# Designing a minibinder against an ArsC family transcriptional regulator

The target is an ArsC family transcriptional regulator.

Target sequence: MRDIKRENPTEEELQAWHKKSGLPLKCFFNTSGQQYKELNLSKKLPSMSEDEQFALLASSGMLVRRPILTGEDFVLVGF

Starting binder sequence: QNFEFEDDEDILKRLIRRVLRLLRFLEENDDEELRRRITLYALAFFRLLRSGVISWDIIRDVLNMDDEEVERFIRKLRRILREQ

Predicted complex (target, then binder):
């Protein structure tokens, strides 16, 4: 379900946030979420390229770990 | 500064509480990963404080502290950033 006020991040945004944060890309996934478990992503992510992972995150906001707080020089995920 | 929030005011309250919890953990168990983590949160906290998104009153109310305790809390966080 999408909240109209909360747009899914784009691939470009996720790529920028990932680079700025220095965090492993897996940290951006909602690993406790239902969709993450249903897609068996704990098993599949190691074999996926980063580009595929960014596309996946951008395709479904339910896969994105929340909350996300960003500024000019910081990114916090899942606090 | 460009701030993006997933949840409204509740995100700010959660952040403030998380910063205090991390600070207390660091006082009990000073490890490098924990110090790195609180440094990132402290940076975000001060950006929000300087911009006016977080106020002194909100910090005091959320953390249930008096003014002296808030002053000490802020001083501890500032020291963490200086030591990096």
């Amino acid at each position: 379900m999408r909240d109209i006020k909360r747009e899914n991040p784009t691939e470009e945004e996720l790529q920028a946030w990932h680079k700025k944060s220095g965090l492993p890309l897996k940290c951006f996934f909602n690993t406790s979420g239902q969709q993450y478990k249903e897609l068996n992503l704990s098993k599949k992510l190691p074999s996926m390229s980063e580009d595929e992972q960014f596309a996946l995150l951008a395709s479904s906001g339910m896969l994105v770990r929340r909350p996300i707080l960003t500024g000019e020089d910081f990114v916090l995920v899942g606090f | 500064q460009n701030f993006e929030f997933e949840d409204d005011e509740d995100i700010l309250k959660r952040l403030i509480r998380r910063v205090l919890r991390l600070l207390r953990f660091l006082e009990e168990n000073d490890d490098e990963e924990l110090r790195r983590r609180i440094t990132l949160y402290a940076l975000a906290f001060f950006r929000l404080l300087r911009s006016g998104v977080i106020s002194w009153d909100i910090i005091r109310d959320v953390l249930n502290m008096d003014d002296e305790e808030v002053e000490r809390f802020i001083r501890k966080l500032r020291r963490i950033l200086r030591e990096q």

All structures and effects on binding described here are computer predictions, not measurements.

## Helix 2 and the amino-terminal loop

The first candidate changes Leu40 to Phe and Arg47 to Lys in the binder's second helix, and it ranks far worse than the starting design. Originally, Leu40 rests against target Leu76, while Arg47 forms a salt bridge with target Asp73 and lies along Phe74. The candidate cannot be placed reliably on the target. Phe may be too bulky, or Lys may keep the charge without reproducing arginine's reach and flat end group. The start remains the working design.

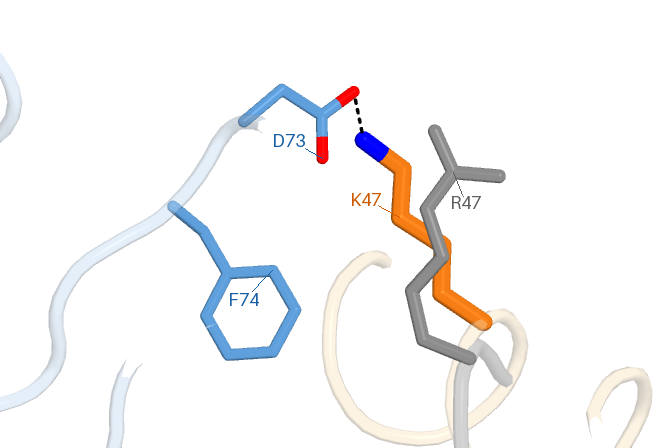
Arg47 to Lys is shown beside target Asp73 and Phe74, with the old side chain gray, the new one orange and target residues blue. Dashes in these pictures mark polar contacts in a single prediction; only those that persist from model to model count as bonds in the text.

Changing Phe5 to Pro, in the binder's opening loop, is predicted to be harmless, with about the same rank. Phe5 has no consistent partner, so there is little to lose. The proline touches target Lys5 and Arg6 without evident benefit and is not kept.

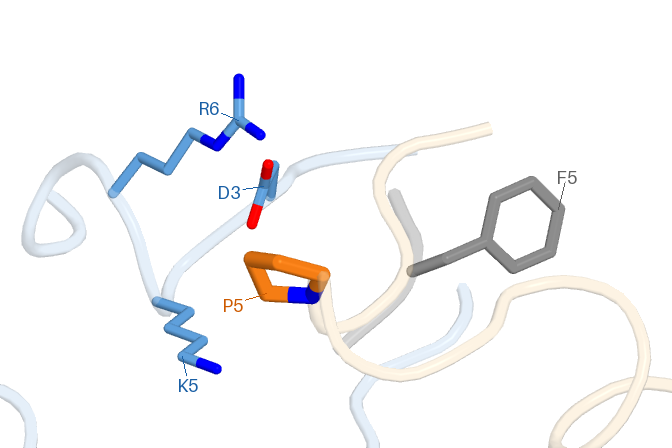
Phe5 to Pro is shown near target Asp3, Lys5 and Arg6, with the old binder overlaid on the new pose.

Next come Glu4 to Gln in the loop and Asp8 to Gln in helix 1, which leave the ranking essentially unchanged. Neither acid holds the target steadily. In a shifted pose, Gln4 grazes target Ile4 and Gln8 meets Met1. The two charges seem dispensable here, but removing them gains nothing, and the working design stays the same.

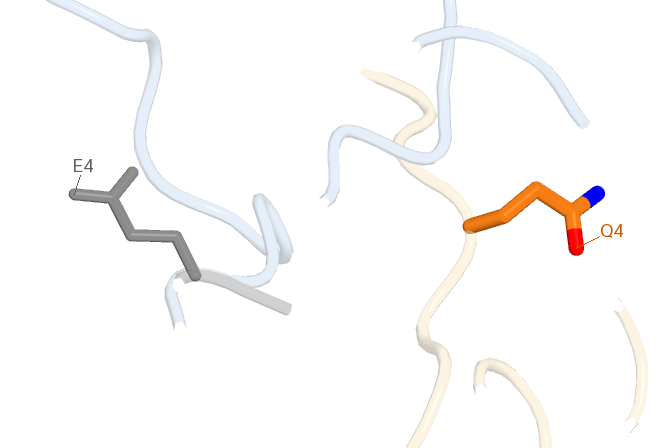
Glu4 to Gln is shown with the old binder overlaid on the new pose and no target residue near enough to draw.

## The helices facing target Phe74, Leu76 and Phe79

Arg14 to Gln, in helix 1, ranks worse. The arginine lies against target Pro67 and Phe79, and with glutamine the binding arrangement becomes uncertain. Arginine offers a long hydrocarbon stem and a flat charged tip, both suited to lying against rings, and the shorter glutamine probably covers them less well.

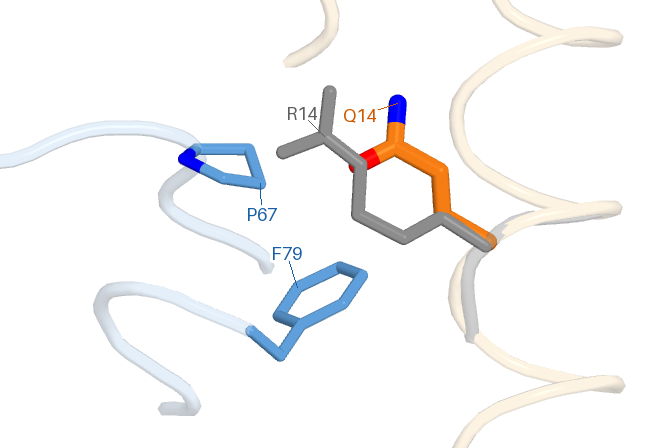
Arg14 to Gln is shown with target Pro67 and Phe79.

The pair Glu4 to Asn and Tyr41 to Ile is predicted to be harmful. Glu4 has no regular contact, whereas Tyr41, in helix 2, covers target Leu76 and Phe79. No dependable complex emerges. Losing the broad aromatic ring is the likelier cause, although Tyr41 is not changed alone.

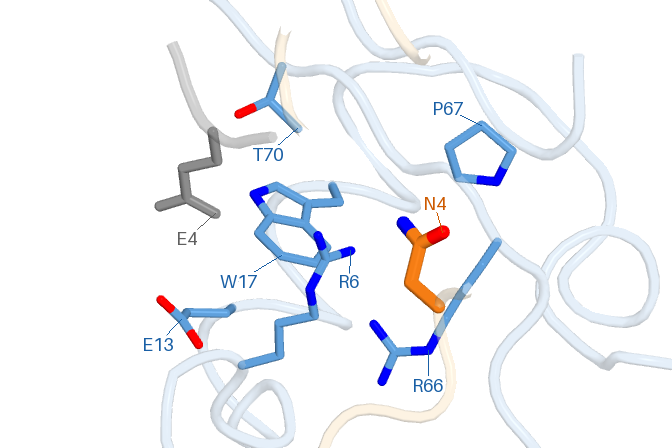
Glu4 to Asn is shown on the earlier design's pose, near target residues including Arg6, Glu13, Trp17 and Thr70.

With Ala44 to Phe, the candidate ranks far worse. This helix 2 alanine sits against target Phe74 and Leu76, and the replacement leaves no convincing docked structure. A greasy surface does not always reward a larger hydrophobic residue: the helix probably lies so close here that a ring cannot fit.

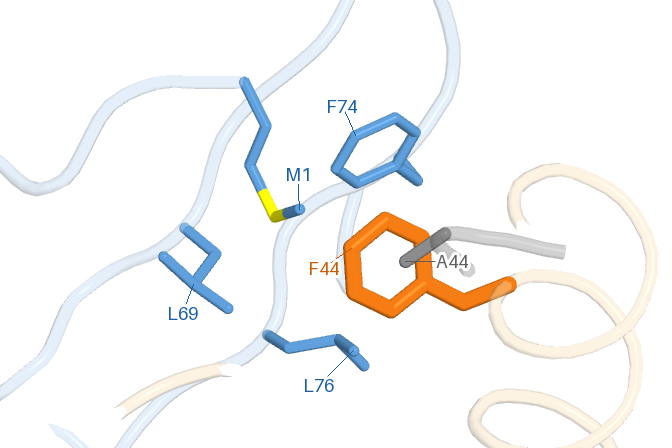
Ala44 to Phe is shown among target Met1, Leu69, Phe74 and Leu76.

Combining Phe5 to Met, Ile11 to Gln and Leu15 to Gln is predicted to be very harmful. Phe5 is not anchored to the target, but in helix 1 Ile11 touches target Pro67 and Phe79, and Leu15 also touches Phe79. The new complex is too uncertain to interpret. A plausible reading is that polar amides poorly replace the hydrocarbon around that ring.

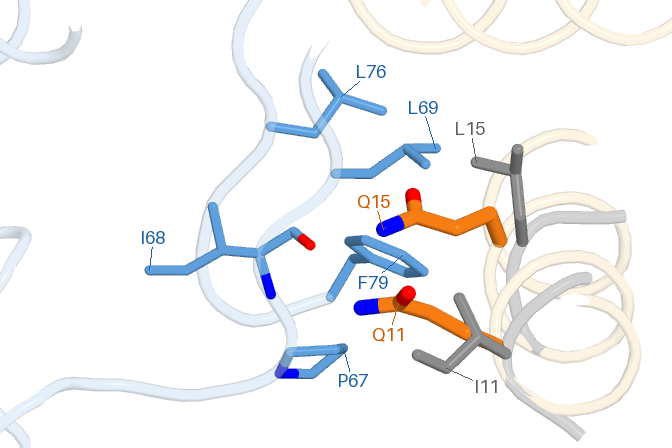
Leu15 to Gln and Ile11 to Gln are shown on the earlier design's pose, with target Pro67, Ile68, Leu69, Leu76 and Phe79.

Arg14 to Ile together with Arg47 to His ranks far worse. The first change removes the long side chain over target Pro67 and Phe79, and the second removes the partner of target Asp73. No trustworthy pose remains. Both replacements are shorter, and histidine is mostly uncharged at neutral pH, so either could contribute.

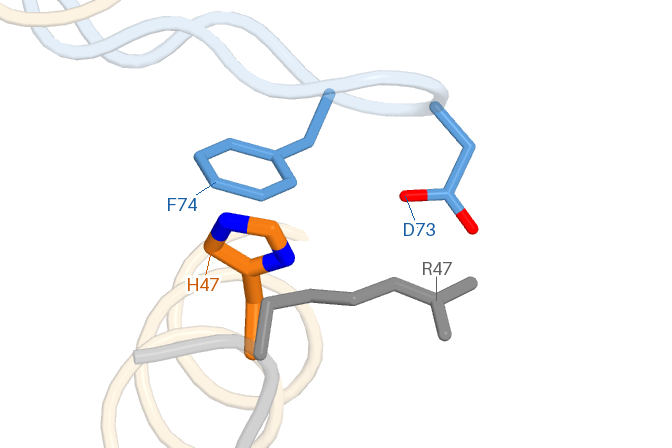
Arg47 to His is shown beside target Asp73 and Phe74.

Three aromatic changes, Glu4 to Tyr, Asp8 to Tyr and Leu15 to Trp, also give a candidate that ranks far worse. Of the original residues, only Leu15 steadily touches the target, at Phe79. Tryptophan may crowd that spot, but without a well-defined complex the tyrosines cannot be cleared. The working design is still the starting sequence.

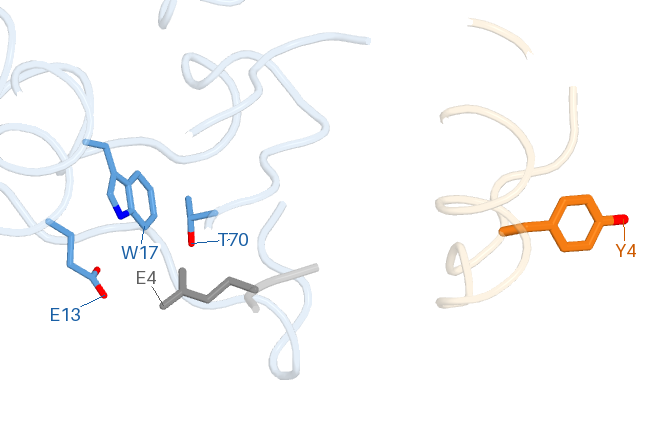
Glu4 to Tyr is shown on the earlier design's pose, near target Glu13, Trp17 and Thr70.

## The loop leading into helix 1

Gln1 to Asn with Glu6 to Tyr ranks better. Neither original residue has a stable contact. Asn1 only brushes target Met1, but Tyr6 nestles against target Pro9, Val64 and Ile68, and its backbone hydrogen-bonds to that of Ile68. Nearby, binder Glu4 gains a backbone hydrogen bond with target Thr70, and binder Asp7 meets target Arg66 and Pro67.

The tyrosine may anchor a loose loop on a nonpolar patch, although its effect is not separated from that of Asn1. Both changes enter the working design.

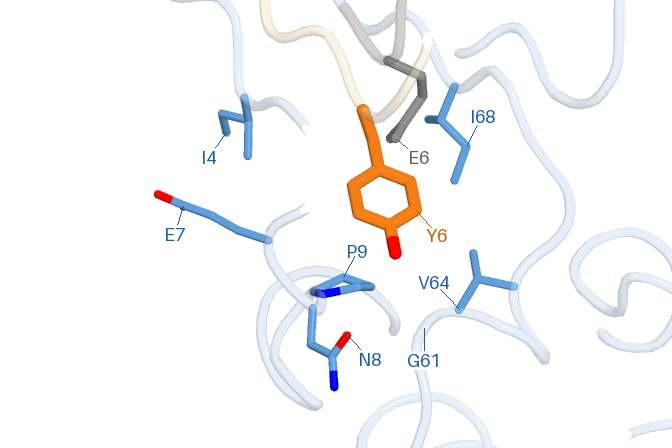
Glu6 to Tyr is shown among target residues including Pro9, Val64 and Ile68.

Phe5 to Pro, tried on this new background, is predicted to be harmful. Phe5 now contacts target Met1 and Leu69 and makes backbone hydrogen bonds with target Arg2 and Ile4. Proline keeps none of these. The pose moves, binder Phe3 leaves target Phe74, and binder Glu4 loses its bond to Thr70, though it also escapes the like charge of target Glu13.

Proline lacks both an aromatic ring and a backbone NH, which plausibly matters once this position is engaged. The change is not kept.

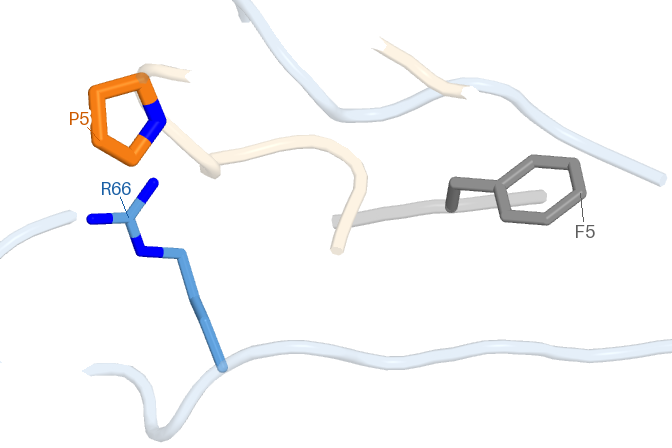
Phe5 to Pro is shown near target Arg66, with the old binder overlaid on the new pose.

The next candidate combines Phe5 to Pro with Arg18 to Tyr in helix 1 and Trp56 to Tyr in helix 3, and it ranks better. The same loop contacts are lost, and Pro5 only skims target Asp3 and Lys5. Tyr18 takes over the arginine's contact with target Phe79, while position 56 has no steady contact before or after. In the shifted pose, binder Leu15 reaches target Leu76, and binder Arg37 hydrogen-bonds to the backbone of target Val77, despite approaching the positive charge of target Arg65.

Since proline alone ranks worse, the benefit presumably depends on one or both tyrosines. Ring against ring at position 18 is an attractive explanation, but it is not isolated. All three changes are carried forward.

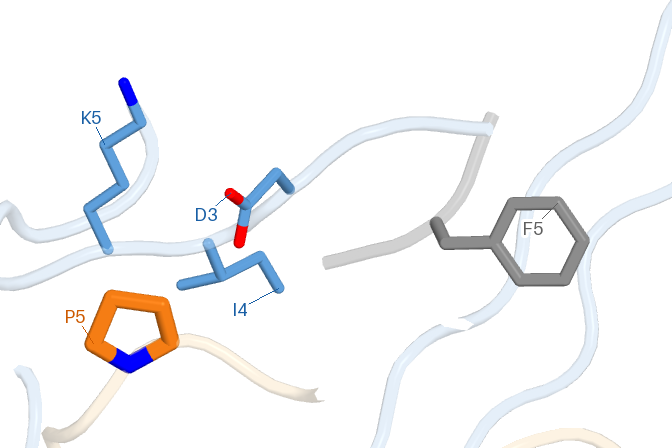
Phe5 to Pro is shown near target Asp3, Ile4 and Lys5, with the old binder overlaid on the new pose.

## Around target Phe79 and along the helices

Asp8 to Tyr, Arg14 to Ile and Tyr18 to Ser are together predicted to be very harmful. In the working design, Asp8 touches target Met1, Tyr18 lies on Phe79, and Arg14 covers Pro67 and Phe79 while hydrogen-bonding to the Phe79 backbone. The candidate has no reliable placement. Isoleucine cannot supply that hydrogen bond and serine offers little surface, so Phe79 may lose much of its cover.

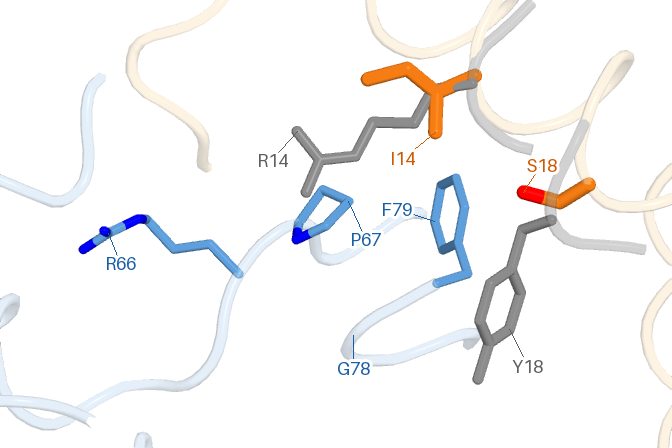
Arg14 to Ile and Tyr18 to Ser are shown with target Arg66, Pro67, Gly78 and Phe79.

A candidate carrying Arg14 to Tyr, Tyr18 to Asn and Arg47 to Ile ranks far worse. It alters two partners of target Phe79 and removes the charge that pairs with target Asp73, and its position on the target is unresolved. The changes cannot be weighed separately, but an aromatic residue at 14 does not rescue the combination.

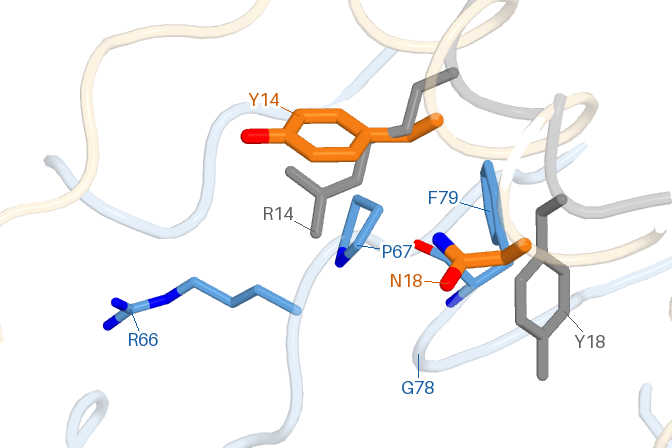
Arg14 to Tyr and Tyr18 to Asn are shown with target Arg66, Pro67, Gly78 and Phe79.

On its own, Ile11 to Thr ranks worse. Isoleucine contacts target Pro67, Leu69 and Phe79. Threonine keeps Phe79 and picks up Met1 but loses the other two, and as the pose shifts, binder Arg37 loses its hydrogen bond to target Val77. Both side chains branch at the beta carbon, so size and hydrophobicity seem to be what matter. Ile11 stays.

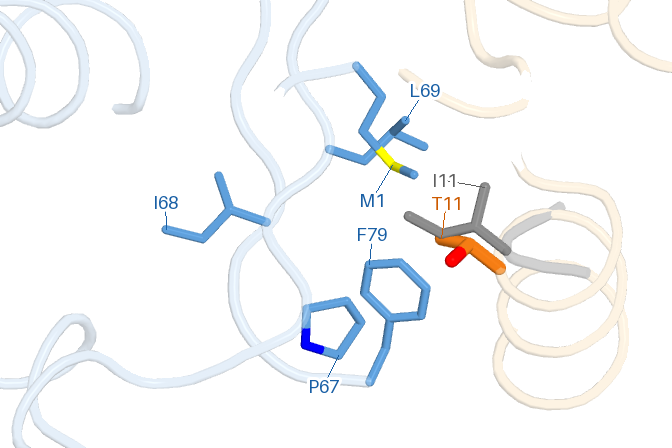
Ile11 to Thr is shown among target Met1, Pro67, Ile68, Leu69 and Phe79.

Asp7 to Thr is predicted to be harmless, with no clear gain either. In the current working design this loop position has no persistent partner, and threonine finds none, although the pose moves. Asp7 is retained.

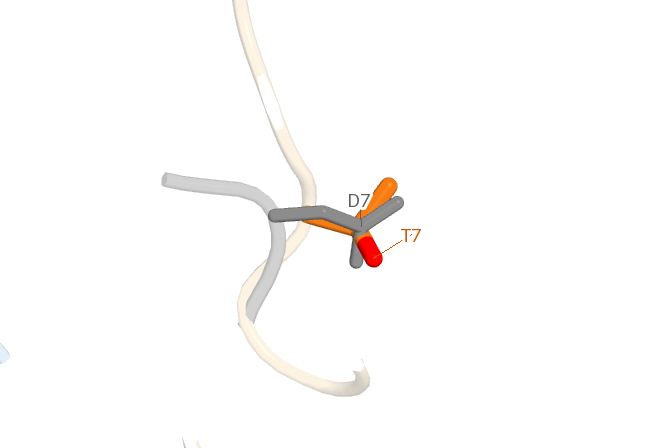
Asp7 to Thr is shown with the old binder overlaid on the new pose and no target residue within drawing range.

Leu40 to Ile, in helix 2, is predicted to be helpful. The leucine, which began against target Leu76, now touches Leu23, and isoleucine contacts both Gly22 and Leu23. Further along the helix, binder Glu33 gains a salt bridge with target Lys26, and binder Arg36 lies against target Pro24 and hydrogen-bonds to the Gly22 backbone. Leucine and isoleucine differ only in branching, so the new shape probably lets the helix settle against this target loop. The change is kept.

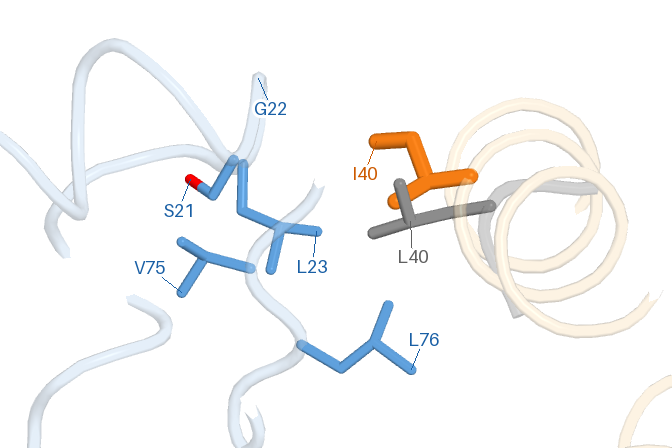
Leu40 to Ile is shown with target Ser21, Gly22, Leu23, Val75 and Leu76.

## What the target asks of a binder

The best design carries Gln1 to Asn, Phe5 to Pro, Glu6 to Tyr, Arg18 to Tyr, Leu40 to Ile and Trp56 to Tyr. It ranks far better than the start, and its interface is predicted with confidence.

Final binder sequence: NNFEPYDDEDILKRLIRYVLRLLRFLEENDDEELRRRITIYALAFFRLLRSGVISYDIIRDVLNMDDEEVERFIRKLRRILREQ

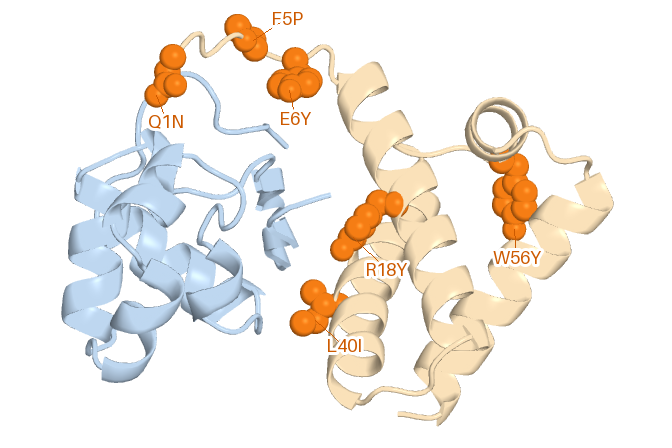
The final complex shows the target in pale blue, the binder in pale orange and the side chains that differ from the start as orange spheres.

The predictions favor a close hydrophobic fit over target Phe74, Leu76 and Phe79. Binder Ile11, Arg14, Leu15, Tyr18 and Tyr41 surround Phe79, while Ala44 and Leu48 meet Phe74. Single changes support a sizeable nonpolar residue at 11, arginine at 14, a small residue at 44 and isoleucine at 40. The case for leucine at 15, aromatic rings at 18 and 41, and arginine at 47 rests on combined changes and is less certain.

Around this core, the modelled interface pairs binder Arg47 with target Asp73 and binder Glu33 with target Lys26. Binder Arg14, Arg36, Arg37 and Tyr41 hydrogen-bond to the target's backbone. The opening loop is more adaptable: Tyr6 ends up against target Asp3, away from its first partners, and the effect of Pro5 depends on the rest of the sequence.

The predictions argue against adding bulk at 44, putting small or polar residues around target Phe79, and giving up the arginines at 14 and 47. They favor preserving that core while making modest adjustments of shape at its edge.